Minibinder substitutions against a Limosilactobacillus DUF2513 protein

The most distinctive residue at this site is a phenylalanine on a loop of the target, the DUF2513 domain-containing protein from Limosilactobacillus equigenerosi. It has acidic neighbours, and the site continues across helices bearing both polar and hydrophobic side chains. The binder is a 66-residue helical miniprotein.

Target sequence: MKLNPDCIRDLLLRVEETTDFTTSATPSNFRPLLDKYSGNEILYHLKQCEQSGLIEIKFTAGYSFIIRDLTPAGHNFLANIRQIDNWSKIKDRAKKVGSFSLDVLKSIAVDVITKKLN

Starting binder: DLHQELLNYVQAGADPDEAQRKIDEVARIVEEQPERFSPRELFQVRAAIAHAQRKVRRARERRRAQ

Predicted complex (target, then binder):
């Protein structure tokens, strides 16, 4: 399955919105995203987020999971991609490079933000 | 890193009221001494404050609804 960068962004926003100091996120918290993404697509991208160190997640039996929170790295990435203007630029640059890997998206996001602040 | 300190505190946090006190401390430093920070550092710490503030607000709303 190919990485869908919009799915990554939507997942990180949903994690932020559904977790707090005592509340973890579970599959039911991602039900609103089923309008856009299949259950398999959501699971694939959550696994990508975990492998990239962006979320604190435990996968459990039956294709289930518990998400405690964004990691500090996940928060920092989300801060760079939150604004839609910046996100559009990041996606355009990733397309020109020919890669939507999370490592490439992270690197481009830092560059786009740094240039905008100069 | 002040933004990293705030993010680590909030991630480890047990209590929205303690988190709010830390947010206020960090916000005061930024407001009183903005020249200490590069533009990138200001972006990062303001993003961390906004994140932490959203988390506190949501936790308090959930508590109020119970």
């Amino acid at each position: 399955m190919k990485l869908n960068p919009d799915c990554i962004r939507d997942l990180l926003l949903r994690v932020e919105e559904t977790t707090d100091f005592t509340t973890s996120a579970t599959p039911s918290n991602f039900r609103p995203l089923l309008d856009k993404y299949s259950g398999n697509e959501i699971l694939y991208h959550l696994k990508q987020c975990e492998q990239s160190g962006l979320i604190e997640i435990k996968f459990t039996a039956g294709y289930s999971f518990i998400i405690r929170d964004l990691t500090p790295a996940g928060h920092n990435f989300l801060a760079n991609i939150r604004q839609i203007d910046n996100w559009s630029k990041i996606k355009d640059r990733a397309k020109k490079v020919g890669s939507f890997s999370l490592d490439v998206l992270k690197s481009i996001a830092v560059d786009v933000i740094t240039k905008k602040l100069n | 890193d002040l933004h990293q300190e705030l993010l680590n505190y909030v991630q480890a946090g047990a209590d929205p009221d303690e988190a709010q006190r830390k947010i206020d401390e960090v916000a005061r430093i930024v407001e009183e001494q903005p020249e200490r920070f590069s533009p990138r550092e200001l972006f990062q710490v303001r993003a961390a404050i906004a994140h932490a503030q959203r988390k506190v607000r949501r936790a308090r709303e959930r508590r109020r609804a119970q």

All structures and binding outcomes here are computational estimates, and none has been measured. Each mutant is made from the working design, meaning the best binder so far, and compared with it.

The first mutant combines Ala48 to Thr and His51 to Glu in the binder's third helix. Ala48 grazes the target's His75, while His51 rests against it and hydrogen-bonds to the target's Glu16. The change sharply decreases predicted affinity, and no reliable pose emerges. Putting a carboxylate beside Glu16 may cause repulsion, though the threonine could also contribute.

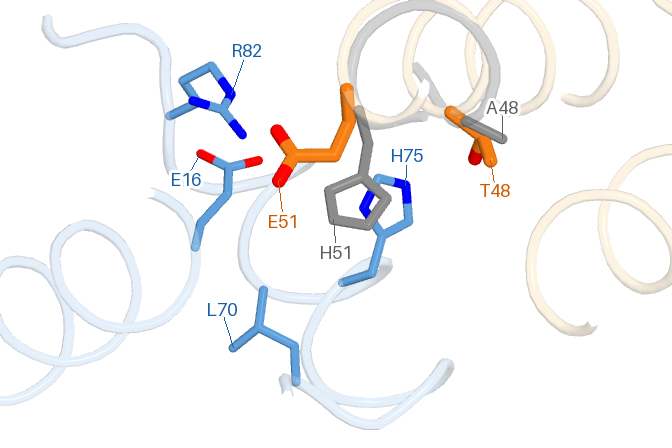
His51 to Glu and Ala48 to Thr, overlaid on the earlier pose near target Glu16 and His75, with old side chains gray, new ones orange and target residues blue. Only one of the repeated predictions is pictured each time, with dashes for its possible hydrogen bonds; the text goes by what most predictions agree on, which may be fewer bonds.

Next come Pro39 to Val, Lys55 to Gln and Arg58 to Lys. On the target, Pro39 brushes Leu117, Lys55 lies against Asp20 and Phe21 and salt-bridges to Asp69, and Arg58 hydrogen-bonds to the Glu17 backbone. Modelled association seems to deteriorate badly, leaving the pose uncertain. Losing a positive charge over this acidic patch is one plausible cause.

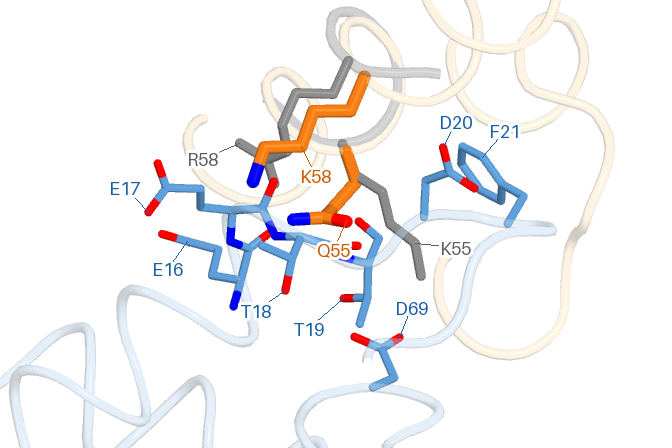
Arg58 to Lys and Lys55 to Gln, overlaid on the earlier pose near target Glu17, Asp20, Phe21 and Asp69.

Another mutant carries Leu7 to Gln, Arg54 to Ala and Arg58 to Ile. Leu7 sits against the target's Pro72 and His75, Arg54 salt-bridges to its Glu16, and Arg58 holds its Glu17. Set against the working design, predicted binding is far inferior, with no dependable pose. Removing both arginines probably leaves those glutamates without partners.

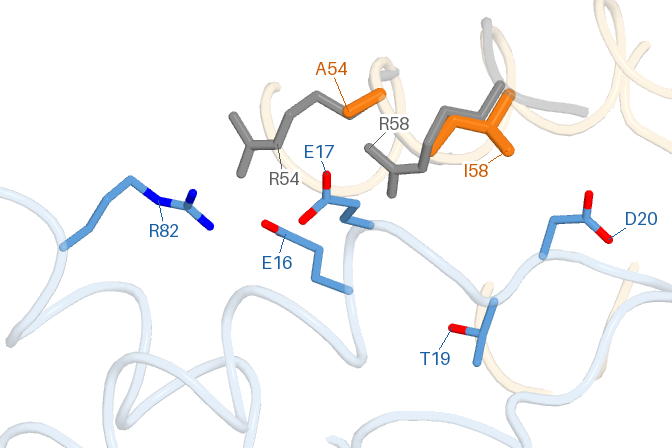
Arg58 to Ile and Arg54 to Ala, overlaid on the earlier pose near target Glu16 and Glu17.

Leu7 to Thr is tried with Lys55 to Met and Ala59 to His. Leu7 covers the target's Pro72 and His75, while Lys55 and Ala59 meet its Asp20 and Phe21. This mutant is predicted to be strongly affinity-lowering, and its placement is unresolved. Methionine cannot replace lysine's salt bridge to the target's Asp69, but the three effects are inseparable.

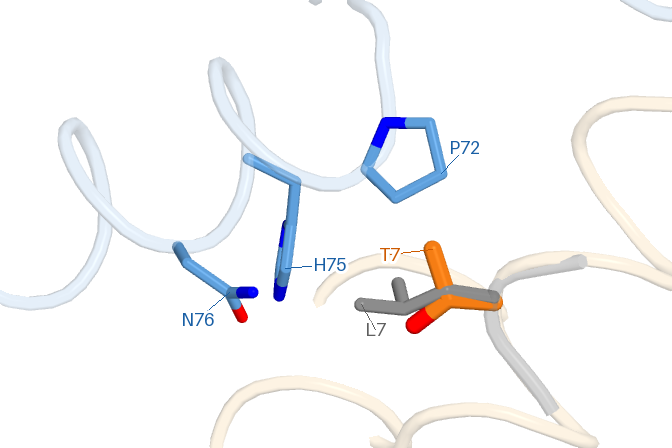
Leu7 to Thr, overlaid on the earlier pose near target Pro72, His75 and Asn76.

Gly13 to Arg and Asp15 to Pro alter the loop after the binder's first helix. Gly13 skims the target's Phe21, and Asp15 has no steady partner. Computed affinity decreases greatly, and no convincing complex forms. The contacts don't explain this, although replacing glycine and introducing proline could both distort a turn.

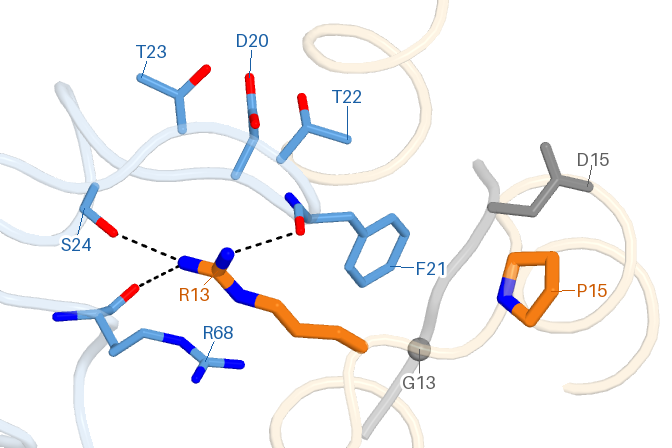
Gly13 to Arg and Asp15 to Pro, with target Asp20, Phe21 and Thr22.

Arg40 to Tyr replaces a third-helix residue that hydrogen-bonds to the target's Thr114. With it, predicted association seems to improve. The tyrosine lies against the target's Val110 and Ile113 and hydrogen-bonds to its Asn80. A ring with a polar tip probably suits this hydrophobic patch and its polar rim. Tyr40 joins the working design.

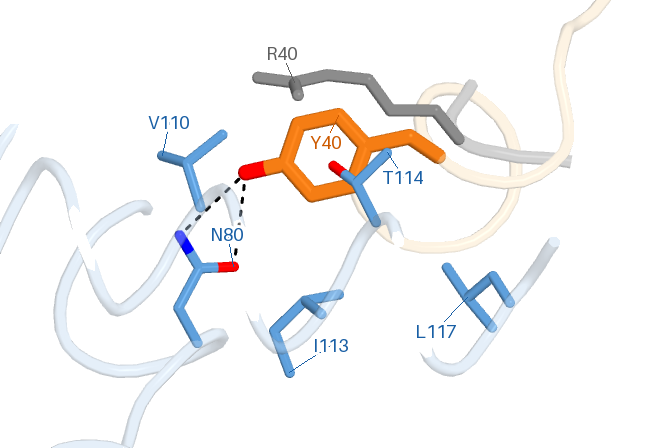
Arg40 to Tyr, with target Asn80, Val110, Ile113 and Thr114.

Gln4 to Asp is paired with His51 to Ser. Gln4, in the first helix, lightly touches the target's Pro72 and Asn76, and His51 leans on its His75. Against the working design, modelled binding is far superior. Asp4 hydrogen-bonds to the target's Asn76, Ser51 makes only light contact, and the binder's Arg58 now rests on the target's Glu16. A small, neutral residue at 51 may let the helix settle closer, but either substitution could be responsible. Both are kept.

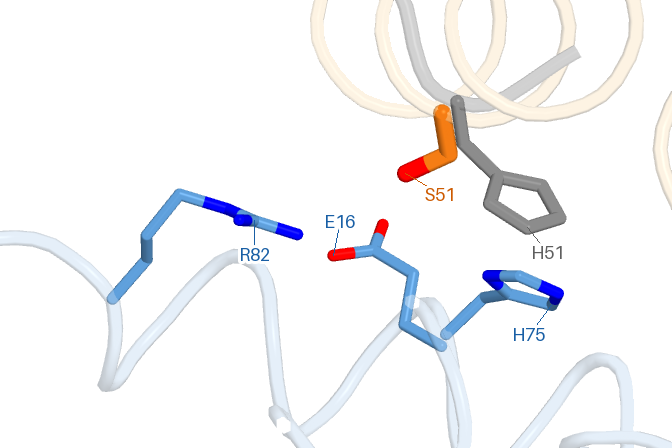
His51 to Ser, with target Glu16, His75 and Arg82.

Asp4 to Gly comes with Arg62 to Gln. Asp4 bonds to the target's Asn76, while Arg62, late in the third helix, salt-bridges to its Asp20 and hydrogen-bonds to its Glu17 backbone. The pair is computed to be severely affinity-lowering, without a trustworthy pose. Glutamine gives up the charge pairing, and glycine may loosen the first helix.

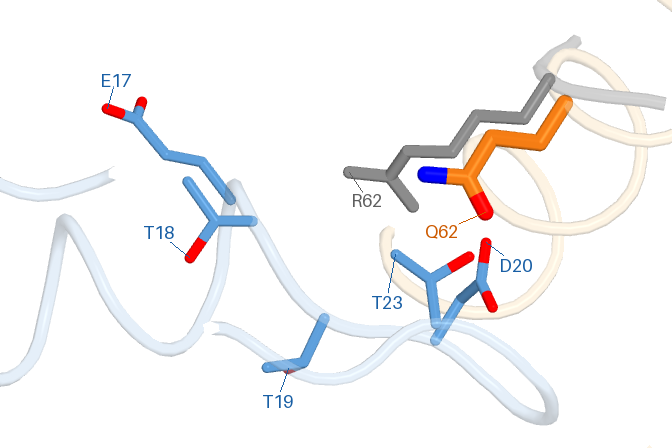
Arg62 to Gln, overlaid on the earlier pose near target Glu17 and Asp20.

Tyr40 to Glu changes the residue touching the target's Asn80, Val110 and Ile113. It greatly decreases predicted affinity. Glutamate hydrogen-bonds to the target's Asn118 instead, and the binder's Phe43 loses contact with the target's Ala79 and Asn80. An acid presumably covers this hydrophobic patch poorly, and the damage seems to spread to its neighbour.

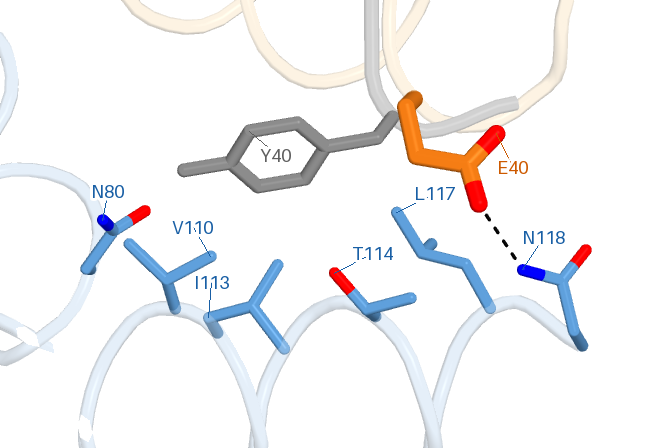
Tyr40 to Glu, with target Asn80, Val110, Ile113 and Asn118.

Asn8 to Gln lengthens a first-helix side chain that just reaches the target's Pro72. Modelled association seems to hold. Glutamine makes the same glancing contact, so the extra length apparently adds nothing, and Asn8 stays.

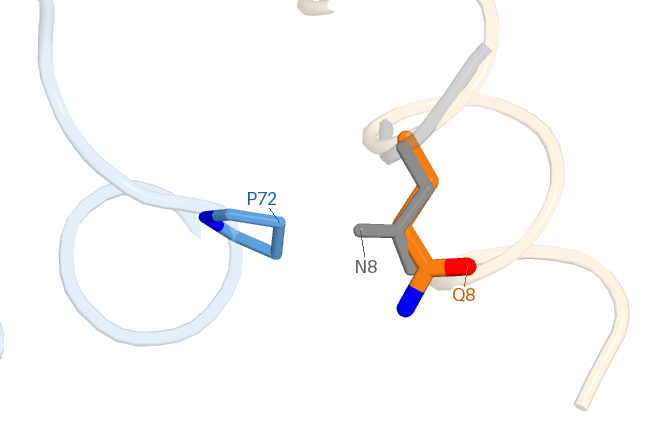
Asn8 to Gln, with target Pro72.

Asn8 to Met is combined with Pro16 to Leu. Asn8 brushes the target's Pro72, and Pro16, in the binder's second helix, sits against the target's Phe21. Predicted binding is far inferior to the working design's. Both new side chains pack against those same partners, but the binder's Asp4 loses the target's Asn76, and its Arg58 slips off the target's Glu16. The added bulk may shift the whole binder.

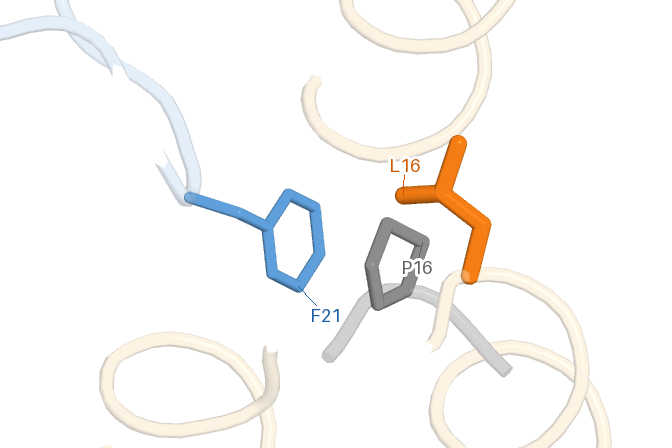
Pro16 to Leu, with target Phe21.

Lys55 to Tyr replaces the residue lying along the target's Asp20 and Phe21 and pairing with its Asp69. The mutant is predicted to be strongly affinity-lowering, with no credible pose. This substitution stands alone, so the position itself matters. Glutamine and methionine also appeared in much weaker-ranked mutants, which suggests a need for positive charge.

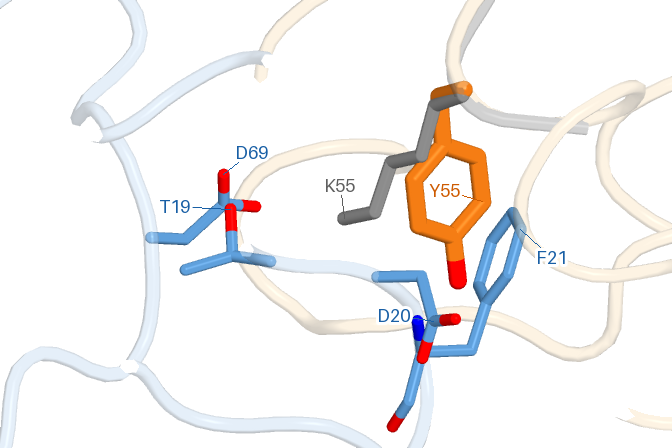
Lys55 to Tyr, overlaid on the earlier pose near target Asp20, Phe21 and Asp69.

Ala47 to Gln accompanies Arg58 to Ser. Ala47 grazes the target's Ala79, while Arg58 lies across its Glu16 and Glu17 and bonds to the Glu16 backbone. Computed affinity decreases steeply. Gln47 presses against Ala79, but Ser58 only brushes the target's Asp20. Serine is probably too short to do the arginine's job, though glutamine might also crowd the interface.

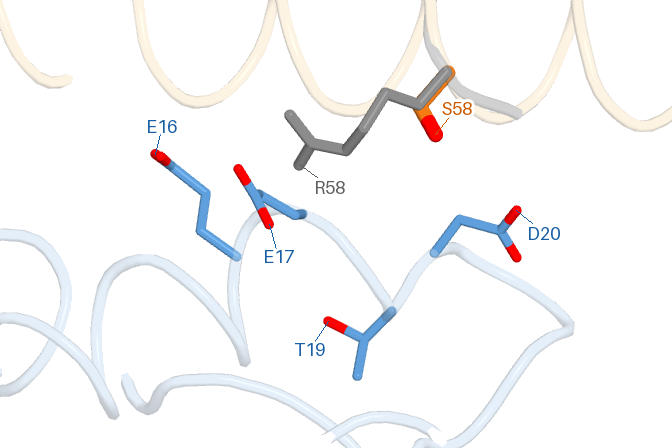
Arg58 to Ser, with target Glu16, Glu17 and Asp20.

Leu7 to Ile reshapes the side chain resting on the target's Pro72 and His75. Predicted association seems to hold. Isoleucine keeps those contacts, and nearby gains and losses appear to cancel. The working design retains leucine.

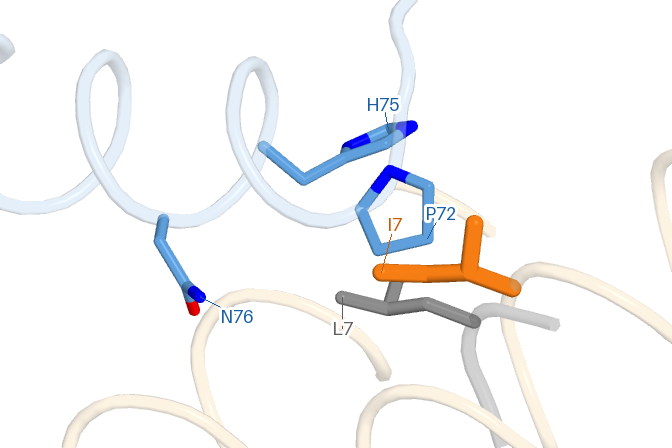
Leu7 to Ile, with target Pro72, His75 and Asn76.

Leu7 to Ser, Ala14 to Lys and Ala59 to Phe arrive together. Leu7 contacts the target's Pro72 and His75, loop residue Ala14 skims its Phe21, and Ala59 meets its Asp20 and Phe21. Compared with the working design, modelled binding is superior. Phe59 keeps alanine's partners with a larger surface, Lys14 remains peripheral, and Ser7 has no steady contact. The binder's Asn8 and Gln11 now cover Pro72 and His75, and its Gln44 bonds to the target's Asn76 backbone, while Asp4 loses its hydrogen bond. Aromatic packing on Phe21 is a plausible gain, but it isn't isolated. All three are carried forward.

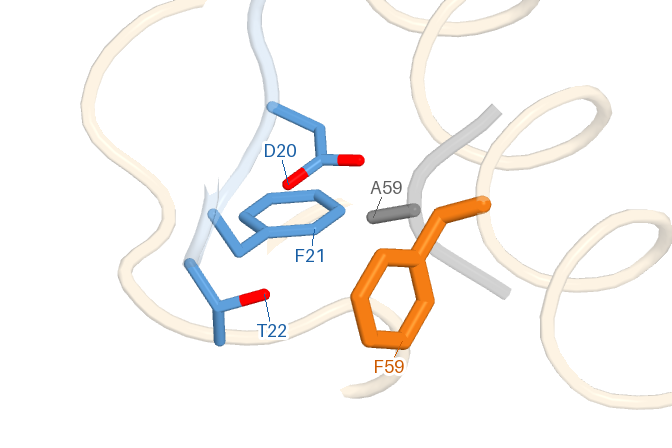
Ala59 to Phe, with target Asp20, Phe21 and Thr22.

Asp15 to Gln and Pro39 to Leu change residues that only graze the target's Phe21 and Leu117, respectively. The mutant is computed to be heavily affinity-lowering, and its pose is unclear. Such light contacts don't explain that, though the proline may help shape the start of the third helix.

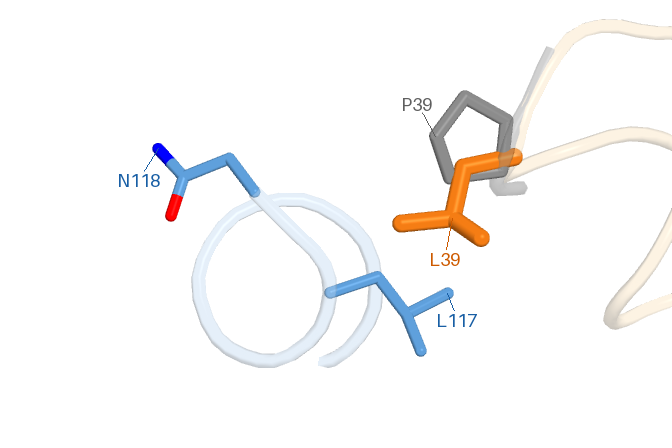
Pro39 to Leu, overlaid on the earlier pose near target Leu117 and Asn118.

Gln11 to Glu, Asp15 to Glu and Phe43 to Trp make up another mutant. On the target, Gln11 rests on His75, Asp15 brushes Phe21, and Phe43 nestles among Ala79, Ile113 and Leu117. Predicted affinity decreases sharply, with no reliable placement. Tryptophan may be too large for that patch, or the new charge at 11 may be unwelcome.

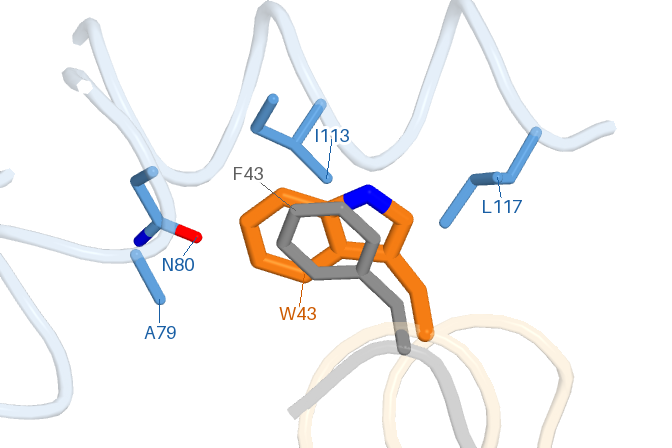
Phe43 to Trp, overlaid on the earlier pose near target Ala79, Ile113 and Leu117.

Asp15 to Glu is then tried alone, at the fringe of the target's Phe21. Modelled association seems to hold, and the contact stays slight. That points to Glu11, Trp43 or both as the previous mutant's problem. Asp15 remains.

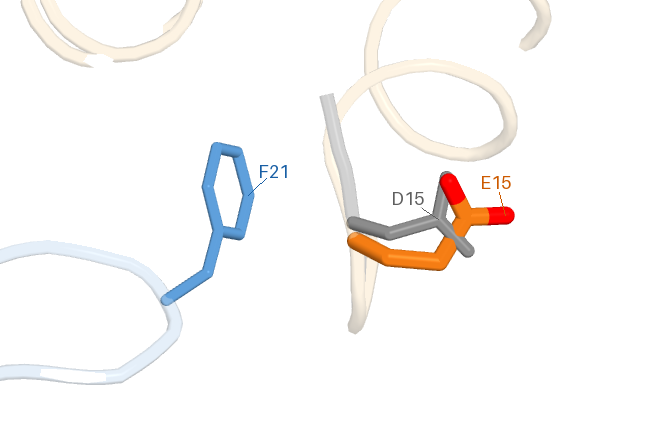
Asp15 to Glu, with target Phe21.

Asn8 to His changes a residue now packed against the target's Pro72. Predicted binding is essentially indistinguishable from the working design's. Histidine touches Pro72 more lightly, while the binder's Ser51 gains a hydrogen bond to the target's His75, perhaps an even trade. Asn8 is kept.

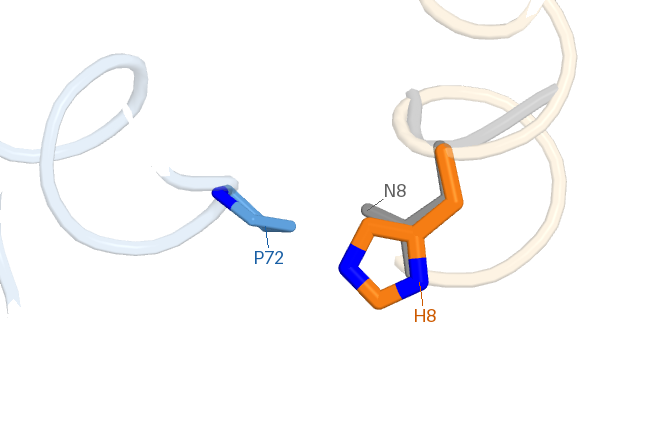
Asn8 to His, with target Pro72.

The best design overall carries Gln4 to Asp, Leu7 to Ser, Ala14 to Lys, Arg40 to Tyr, His51 to Ser and Ala59 to Phe. It is predicted to bind far better than the start, with a confidently modelled interface.

Final binder: DLHDELSNYVQAGKDPDEAQRKIDEVARIVEEQPERFSPYELFQVRAAIASAQRKVRRFRERRRAQ

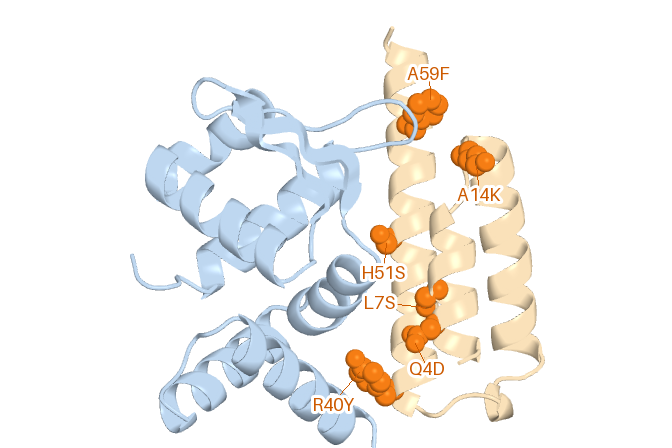
The whole final complex, with the target pale blue, the binder pale orange and side chains that differ from the start as orange spheres.

The predictions favor a binder whose third helix spans two kinds of surface. At one end, the target's Ala79, Val110, Ile113 and Leu117 suit the binder's aromatic Tyr40 and Phe43, with Tyr40 and Gln44 hydrogen-bonding to the target's Asn80. At the other, the target's Glu16, Glu17 and Asp20 suit long, positive side chains at binder positions 54, 55, 58 and 62, although only Lys55 was tested alone. The binder's Pro16, Ala19, Lys55 and Phe59 surround the target's Phe21, and a small, neutral serine at 51 hydrogen-bonds to the target's Glu16.

The binder's first helix looks more forgiving, with Asn8 and Gln11 covering the target's Pro72 and His75 and no need for leucine at 7. The clearest things to avoid are glutamate at 40 and tyrosine at 55. From combined mutants, the predictions also caution against an acid at 51, tryptophan at 43, removing the third helix's interface arginines, and replacing Gly13, Pro16 or Pro39.